A single arginine, the only one in its chain, sits on a strand among acidic and hydrophobic neighbours. It belongs to our target, a DUF2249 domain-containing protein from an unclassified Methanimicrococcus, and the sequence may be just one domain of that protein.

Target: MTEQKIFVELDQNGIKSNFEIDLSKLKTAGDILKELKINEETALLFFKEKPIPFDEKMEKIIEETGIENIHDGDFRILKVIFDE

The binder is a 120-residue nanobody, starting from this sequence: QVKLQQSGGGLVQPGGSLRLSCAASESISGVLMMGWYRQAPGNQRELVATIQLGVGIKYADSVKGRFTISRDNAKNTVYLQMNNLEPGDTAVYYCNLVTRVGLREYEQYWGQGTQVTVSS

The two are predicted to dock like this:
């Protein structure tokens, strides 16, 4: 039974929003974007201020960092294409 | 503010090659992402290729094996080598650059666009 959550900050045009995602729904880091219905072609994904690849395994991130060391805002999305 | 100057487009026959250039007015050695997008009339702007710091290179499926993105940090320029061009590659190509300008603050810049036309 997976009850763990992560919190993701979305930065869109300088406006920051926070979302909660059930960790059980995430196989890769890119699944964060899928859960938020964000087009991965127009966004960058960060973990602890560093860009990460969308195909990076969430299990690997959790194992290497330790779930207790993952804090709100450690996962961030920056939208790079604005509507015009 | 970074300015992006594009060059290298034009008219080419199917099967031909073009190399697009996008020169930045400032250093690109520390940028988070550089990329190429394209837009044909009546269509949405779509990804062609990107380089992300610490992540690597990504291509749209429709261009894999034909297009190559690269960069030259000494010239502050990103390139798109386009080989075996097809009529479906006809579009305006835009370069894009994303930089970090402060703590959790990012800026992005777009080139002016370069027309590529593949026609017999």
């Amino acid at each position: 039974m997976t009850e763990q959550k992560i919190f993701v900050e979305l930065d869109q045009n300088g406006i920051k929003s926070n979302f909660e995602i059930d960790l059980s729904k995430l196989k890769t880091a890119g699944d964060i974007l899928k859960e938020l219905k964000i087009n991965e072609e127009t966004a960058l994904l960060f973990f602890k201020e560093k860009p990460i690849p969308f195909d990076e395994k969430m299990e690997k991130i959790i194992e290497e960092t330790g779930i207790e060391n993952i804090h709100d805002g450690d996962f961030r999305i920056l939208k790079v294409i604005f509507d015009e | 503010q970074v300015k992006l100057q594009q060059s290298g487009g034009g008219l080419v026959q199917p099967g031909g090659s073009l190399r697009l250039s996008c020169a930045a007015s400032e250093s690109i050695s520390g940028v988070l992402m550089m990329g190429w997008y394209r837009q044909a009339p009546g269509n949405q702007r779509e990804l062609v290729a990107t380089i992300q710091l610490g992540v690597g290179i990504k291509y749209a499926d429709s261009v894999k094996g034909r297009f190559t993105i690269s960069r030259d940090n000494a010239k502050n320029t990103v390139y798109l080598q386009m080989n075996n061009l097809e009529p479906g590659d006809t579009a305006v190509y835009y370069c894009n650059l994303v930089t970090r300008v402060g703590l959790r603050e990012y800026e992005q810049y777009w080139g002016q666009g370069t027309q590529v036309t593949v026609s017999s």

Every structure and binding outcome here is computed, and none is measured. Residues are numbered sequentially along each chain, with no antibody numbering scheme. Each candidate mutates the reference, the best binder so far, and is compared with it.

## Candidate 1: R104K and Y106F

Does binding go up, go down or stay flat after R104K and Y106F?

Prediction: About flat, so the starting design remains the reference.

Both positions lie in CDR3. R104 forms a salt bridge with target E49 and rests against target R76. Lysine loses the bridge but makes a backbone hydrogen bond to R76. Phenylalanine keeps the tyrosine's packing on target F46 and L78 and adds R76. These conservative changes may offset each other.

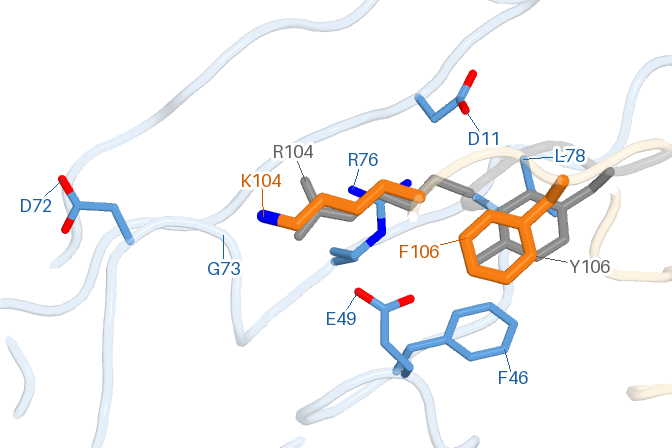
R104K and Y106F near target F46, E49, R76 and L78, with old side chains gray, new ones orange and target residues blue. In every panel, a dashed line is a polar contact in that particular model; a bond that most other predictions lack is treated as absent in the text.

## Candidate 2: Y106R

Would you expect Y106R to destabilise the complex?

Prediction: Yes, it likely does.

The aromatic ring against target F46 and L78 gives way to a positive charge, and the binder finds no reliable placement. Repulsion from nearby target R76 is a plausible cause.

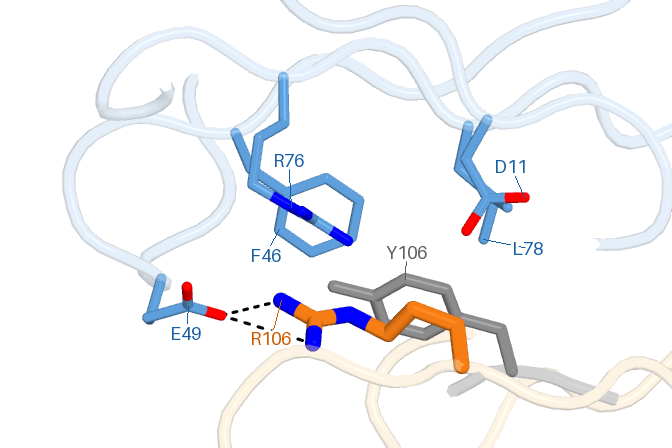
Y106R beside target F46, R76 and L78.

## Candidate 3: L32R

What does L32R mean for binding?

Prediction: Decline.

L32, in CDR1, lies against target F46. With arginine the binding mode becomes uncertain, perhaps because a charged group suits this hydrophobic contact poorly.

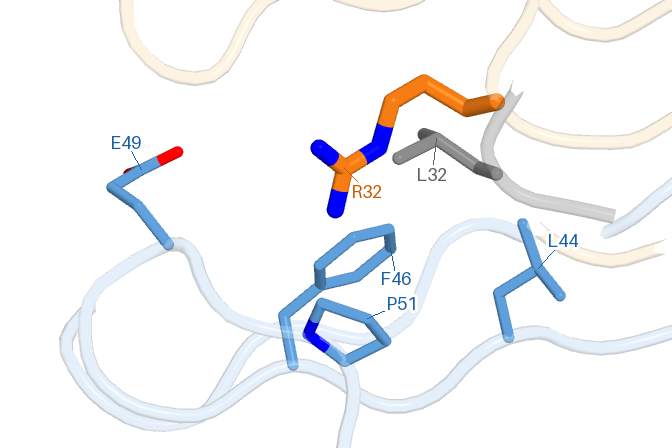
L32R with target L44, F46, E49 and P51.

## Candidate 4: R100D and Q108Y

What consequence do R100D and Q108Y have for binding?

Prediction: It becomes weaker.

In CDR3, R100 only grazes target E49, while Q108 hydrogen-bonds to the backbone of target K79 and touches V80 and F82. The candidate has no dependable pose. Either an acid near E49 or a bulky ring at 108 could be responsible.

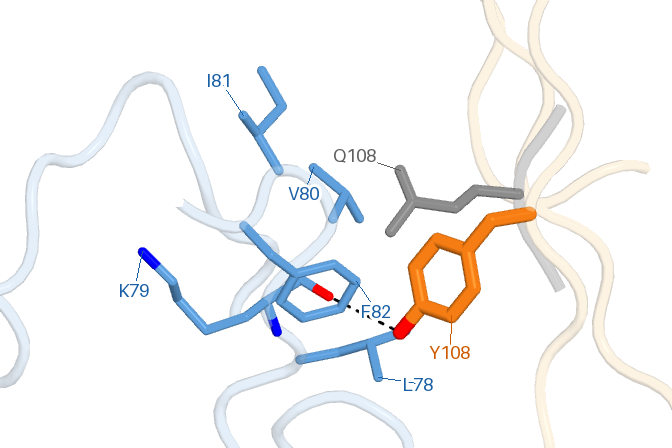
Q108Y alongside target K79, V80, I81 and F82.

## Candidate 5: T99I

If the reference acquires T99I, which way does binding move?

Prediction: Sharply upward, and this becomes the new reference.

Neither threonine nor isoleucine at this CDR3 position touches the target consistently. Elsewhere, binder Q108 gains contact with target I81, framework W110 trades packing on I81 for D83, and binder V98 leaves target L44. The contacts don't explain the gain, though isoleucine might help shape the loop.

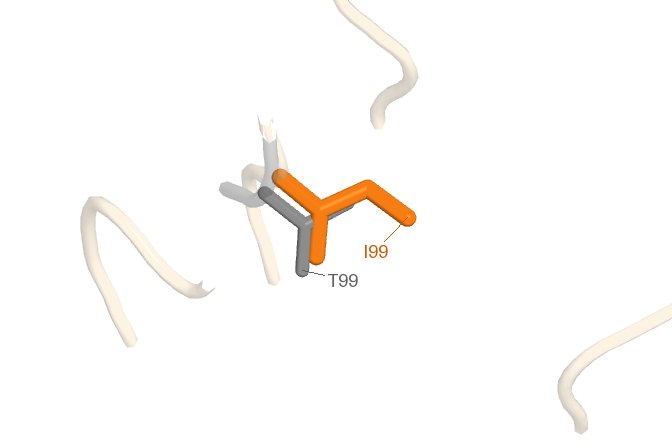
T99I, with no target residue close enough to draw.

## Candidate 6: E105R

Is E105R likely to strengthen binding?

Prediction: No, it probably weakens it greatly.

E105, in CDR3, has no lasting target contact, yet reversing its charge leaves the complex without a convincing arrangement. No lost contact accounts for this, so the effect may be indirect.

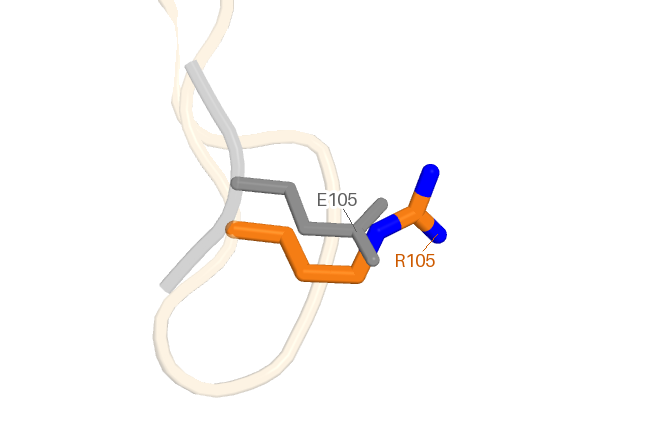
E105R, with no target residue within drawing range.

## Candidate 7: R104D

Up, down or flat: where does binding go with R104D?

Prediction: Far down.

Aspartate puts a short, negative side chain where arginine pairs with target E49, and no clear pose emerges. Turning attraction into repulsion is the likely problem.

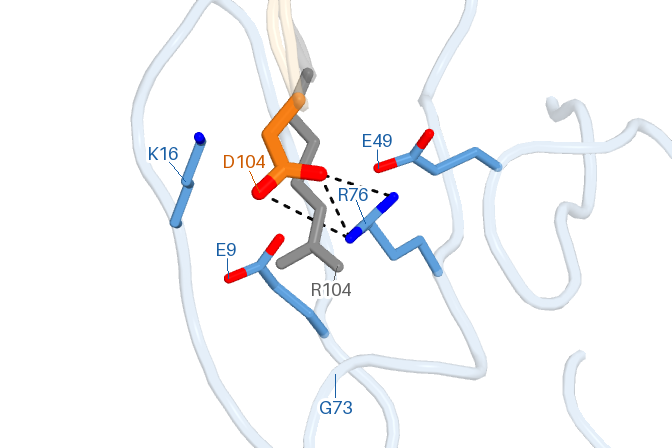
R104D among target E9, K16, E49 and R76.

## Candidate 8: L103D

Should we expect L103D to destabilise the complex?

Prediction: Yes, the complex is likely less stable.

L103, in CDR3, just brushes target E49. Aspartate brings a negative charge close to that glutamate, which probably makes a marginal contact repulsive.

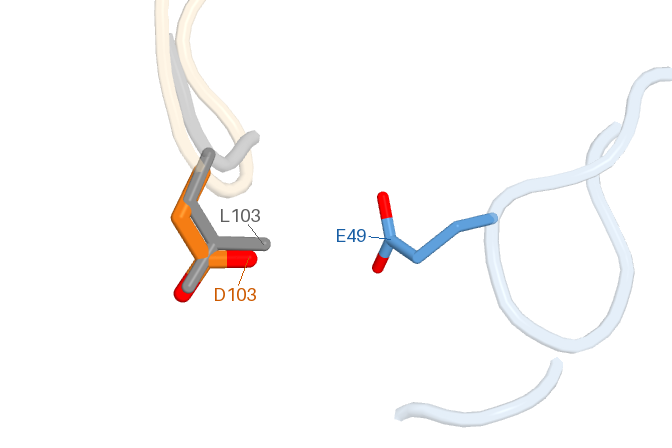
L103D next to target E49.

## Candidate 9: V55G and Q108D

What verdict describes the effect of V55G and Q108D on binding?

Prediction: Decline, and a steep one.

V55, in CDR2, nestles against target P51, I52 and P53, and glycine removes that side chain. Q108 now hydrogen-bonds to the backbone of target K79 and I81, which the shorter aspartate may be unable to do. The model cannot place the binder reliably, and either mutation could be the cause.

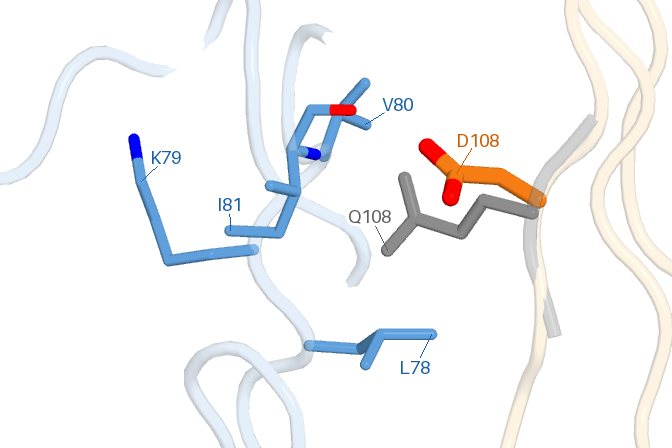
Q108D, laid onto the earlier design's pose, with target L78, K79, V80 and I81.

## Candidate 10: L53E and Y106E

What do L53E and Y106E do to binding?

Prediction: It becomes much stronger, and the reference now carries both, along with T99I.

Position 53, in CDR2, skims target P51 before and after. E106 gives up the tyrosine's contact with target F46, keeps L78 and forms a salt bridge with R76, despite lying near acidic D11 and E49. Binder R104 also gains a bridge to target E9. The charge pairing is an appealing explanation, but neither mutation is tested alone.

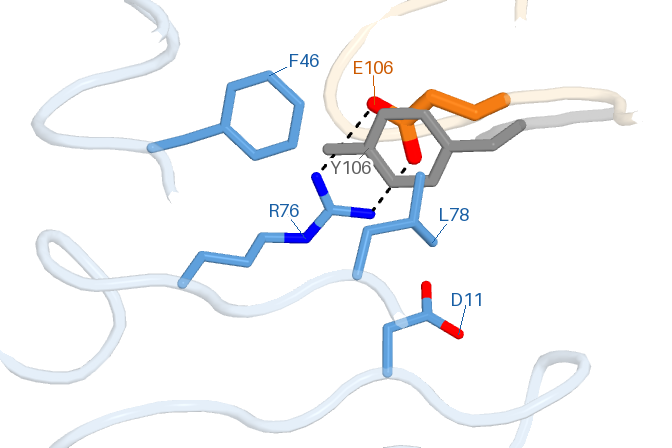
Y106E with target D11, F46, R76 and L78.

## Candidate 11: L103H and R104Q

Suppose the reference takes on L103H and R104Q: where does binding head?

Prediction: Downward, most likely.

H103 adds a hydrogen bond to the leucine's packing on target E49. Q104 keeps the arginine's hydrogen bonds with target G73 and R76 but loses its salt bridges to E9 and E49. Neutral hydrogen bonds may be an incomplete substitute for charge here.

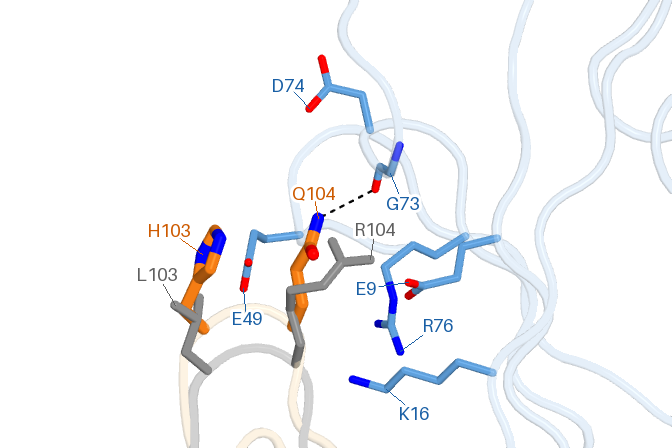
R104Q and L103H near target E9, E49, G73 and R76.

## Candidate 12: Q52G and E53S

Are Q52G and E53S likely to strengthen binding?

Prediction: No, they probably weaken it considerably.

Glycine removes the contact between Q52, in CDR2, and target L44. Serine, like glutamate, hardly reaches target P51. Lost packing or a floppier loop could explain the drop, though a contribution from E53S can't be excluded.

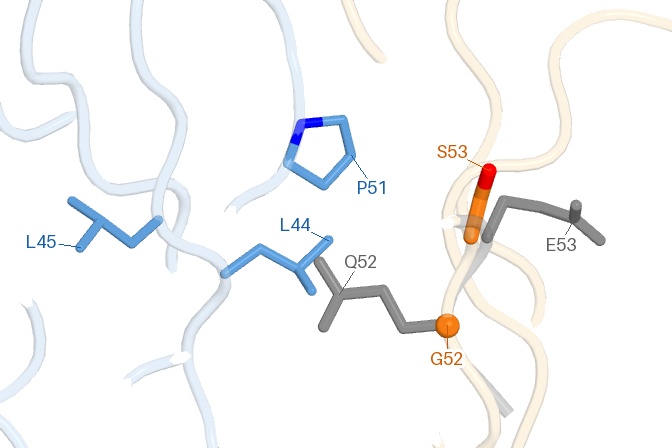
Q52G and E53S facing target L44, L45 and P51.

## Candidate 13: V55N

Is binding up, down or flat after V55N?

Prediction: Down, by a lot.

Asparagine keeps contact with target P53 and hydrogen-bonds to the backbone of F54, but loses the valine's hold on P51 and I52. This lone mutation suggests that nonpolar packing is worth more here than a new hydrogen bond.

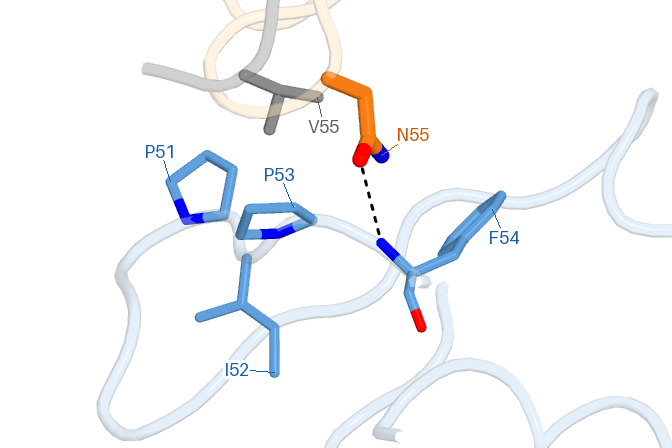
V55N against target P51, I52, P53 and F54.

## Candidate 14: Q52W and R100H

Would Q52W and R100H destabilise the complex?

Prediction: Yes, likely severely.

Tryptophan keeps contact with target L44 and extends to A43. In the current reference, R100 forms a salt bridge with target E49 and hydrogen-bonds to its backbone, whereas histidine makes no consistent contact. That loss may outweigh the extra packing, or the tryptophan may itself fit badly.

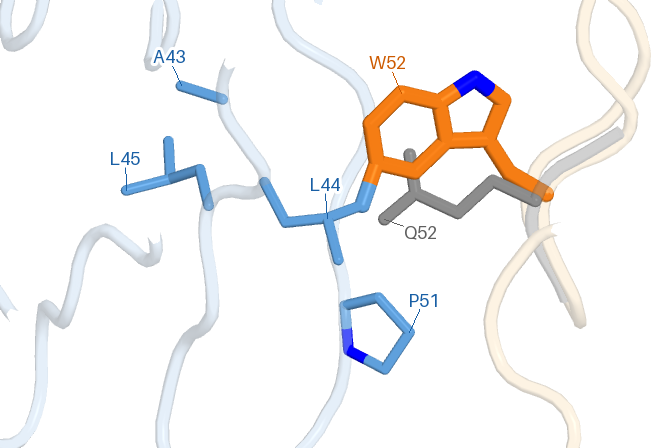
Q52W with target A43, L44, L45 and P51.

## Candidate 15: Q52L and R104E

How would you sum up binding with Q52L and R104E?

Prediction: Decline, and a large one.

L52 holds on to target L44 and adds P51. E104 makes backbone hydrogen bonds but sets a negative charge beside target E9 and E49, the arginine's salt-bridge partners. Binder Y37 and R45 also lose contact with target F82. Charge reversal is the likelier cause, given R104D.

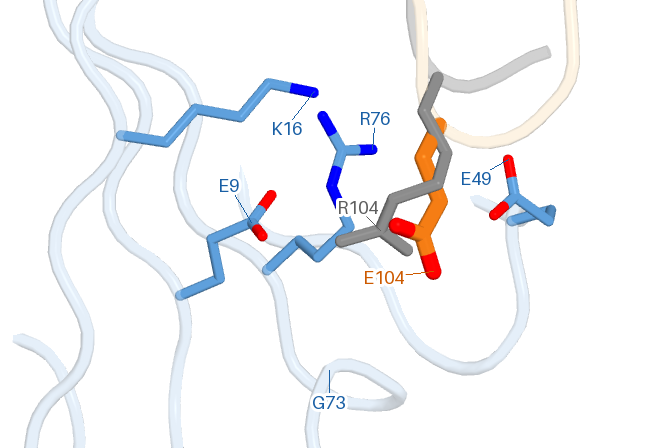
R104E among target E9, K16, E49 and R76.

## Candidate 16: R104H and E106K

What follows for binding from R104H and E106K?

Prediction: It becomes much weaker.

H104 hydrogen-bonds to target E49, but the arginine's salt bridges are gone. K106 pairs with E49 and packs against target F46 and L78, yet faces R76 with a like charge where glutamate formed a bridge. Moving the positive charge from 104 to 106 appears to mismatch the target.

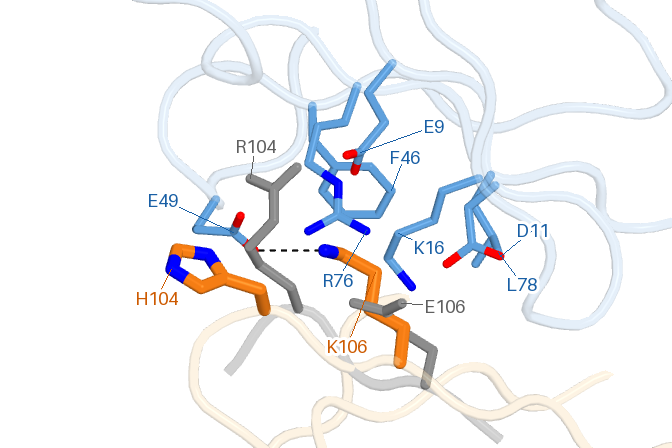
R104H and E106K with target E9, F46, E49, R76 and L78.

## Candidate 17: V55K and R104N

If the reference gains V55K and R104N, which direction does binding take?

Prediction: Steeply downward, most likely.

Lysine brings charge to the valine's nonpolar seat on target P51, I52 and P53. Asparagine removes the charge that pairs with target E9 and E49. No trustworthy pose results, and both changes may contribute.

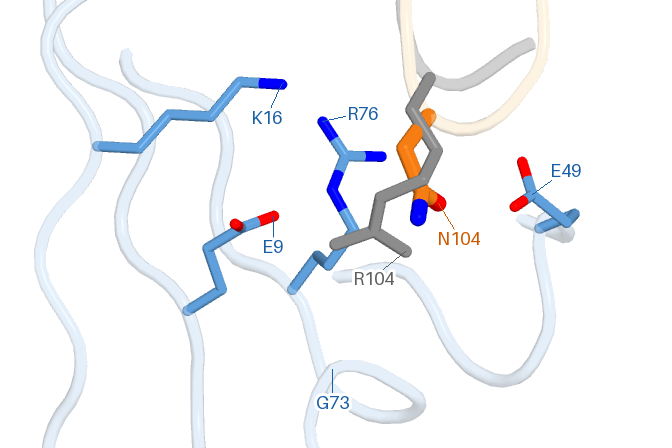
R104N near target E9, E49, G73 and R76.

## Candidate 18: L32I and V55E

Are L32I and V55E likely to improve binding?

Prediction: No, they probably weaken it substantially.

Isoleucine preserves the leucine's contact with target F46. E55 touches target P53 but loses P51 and I52. That echoes V55N, making position 55 the stronger suspect.

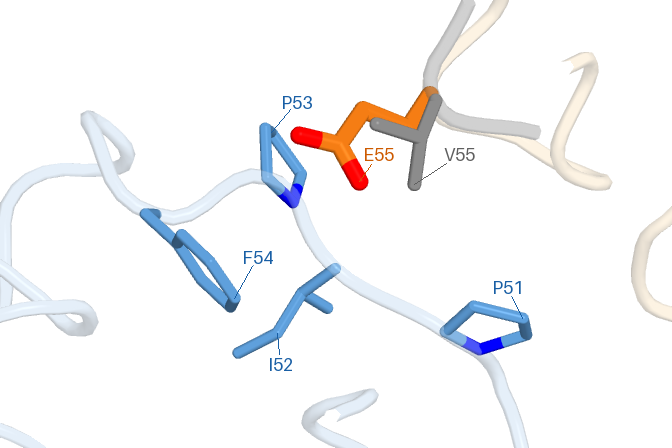
V55E beside target P51, I52, P53 and F54.

## What this target wants

The best design is candidate 10, which carries L53E, T99I and Y106E. It has a confidently modelled interface and is predicted to bind far better than the start.

Final sequence: QVKLQQSGGGLVQPGGSLRLSCAASESISGVLMMGWYRQAPGNQRELVATIQEGVGIKYADSVKGRFTISRDNAKNTVYLQMNNLEPGDTAVYYCNLVIRVGLREEEQYWGQGTQVTVSS

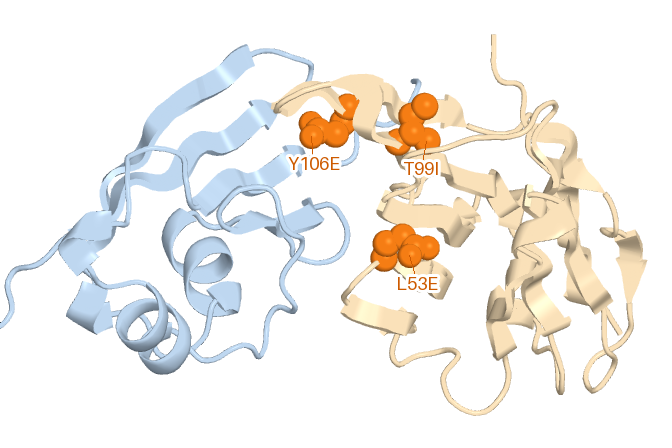
The whole final complex, with the target pale blue, the binder pale orange and the side chains that differ from the start shown as orange spheres.

The predictions favor a CDR3 that complements the target's charges: arginine at 104 for target E9 and E49, arginine at 100 for E49, and glutamate at 106 for R76. The evidence for E106 comes only in combination with E53. They also favor I99 and E105, although neither makes steady contact with the target.

Around those charges, the modelled interface relies on packing. Binder V55 supplies a compact nonpolar group for target P51, I52 and P53, L32 covers target F46, and M33 and Q52 meet target L44. Binder Q108 and W110 hydrogen-bond to the backbone of the target's tail, with framework Y37 and R45 resting on target F82.

The predictions argue against acids at binder positions 103 and 104, arginine at 32 or 105, positive charge at 106, and polar replacements for V55. Candidates that change Q52, R100 or Q108 also fare worse, though always alongside a second mutation, so keeping those residues is the cautious choice.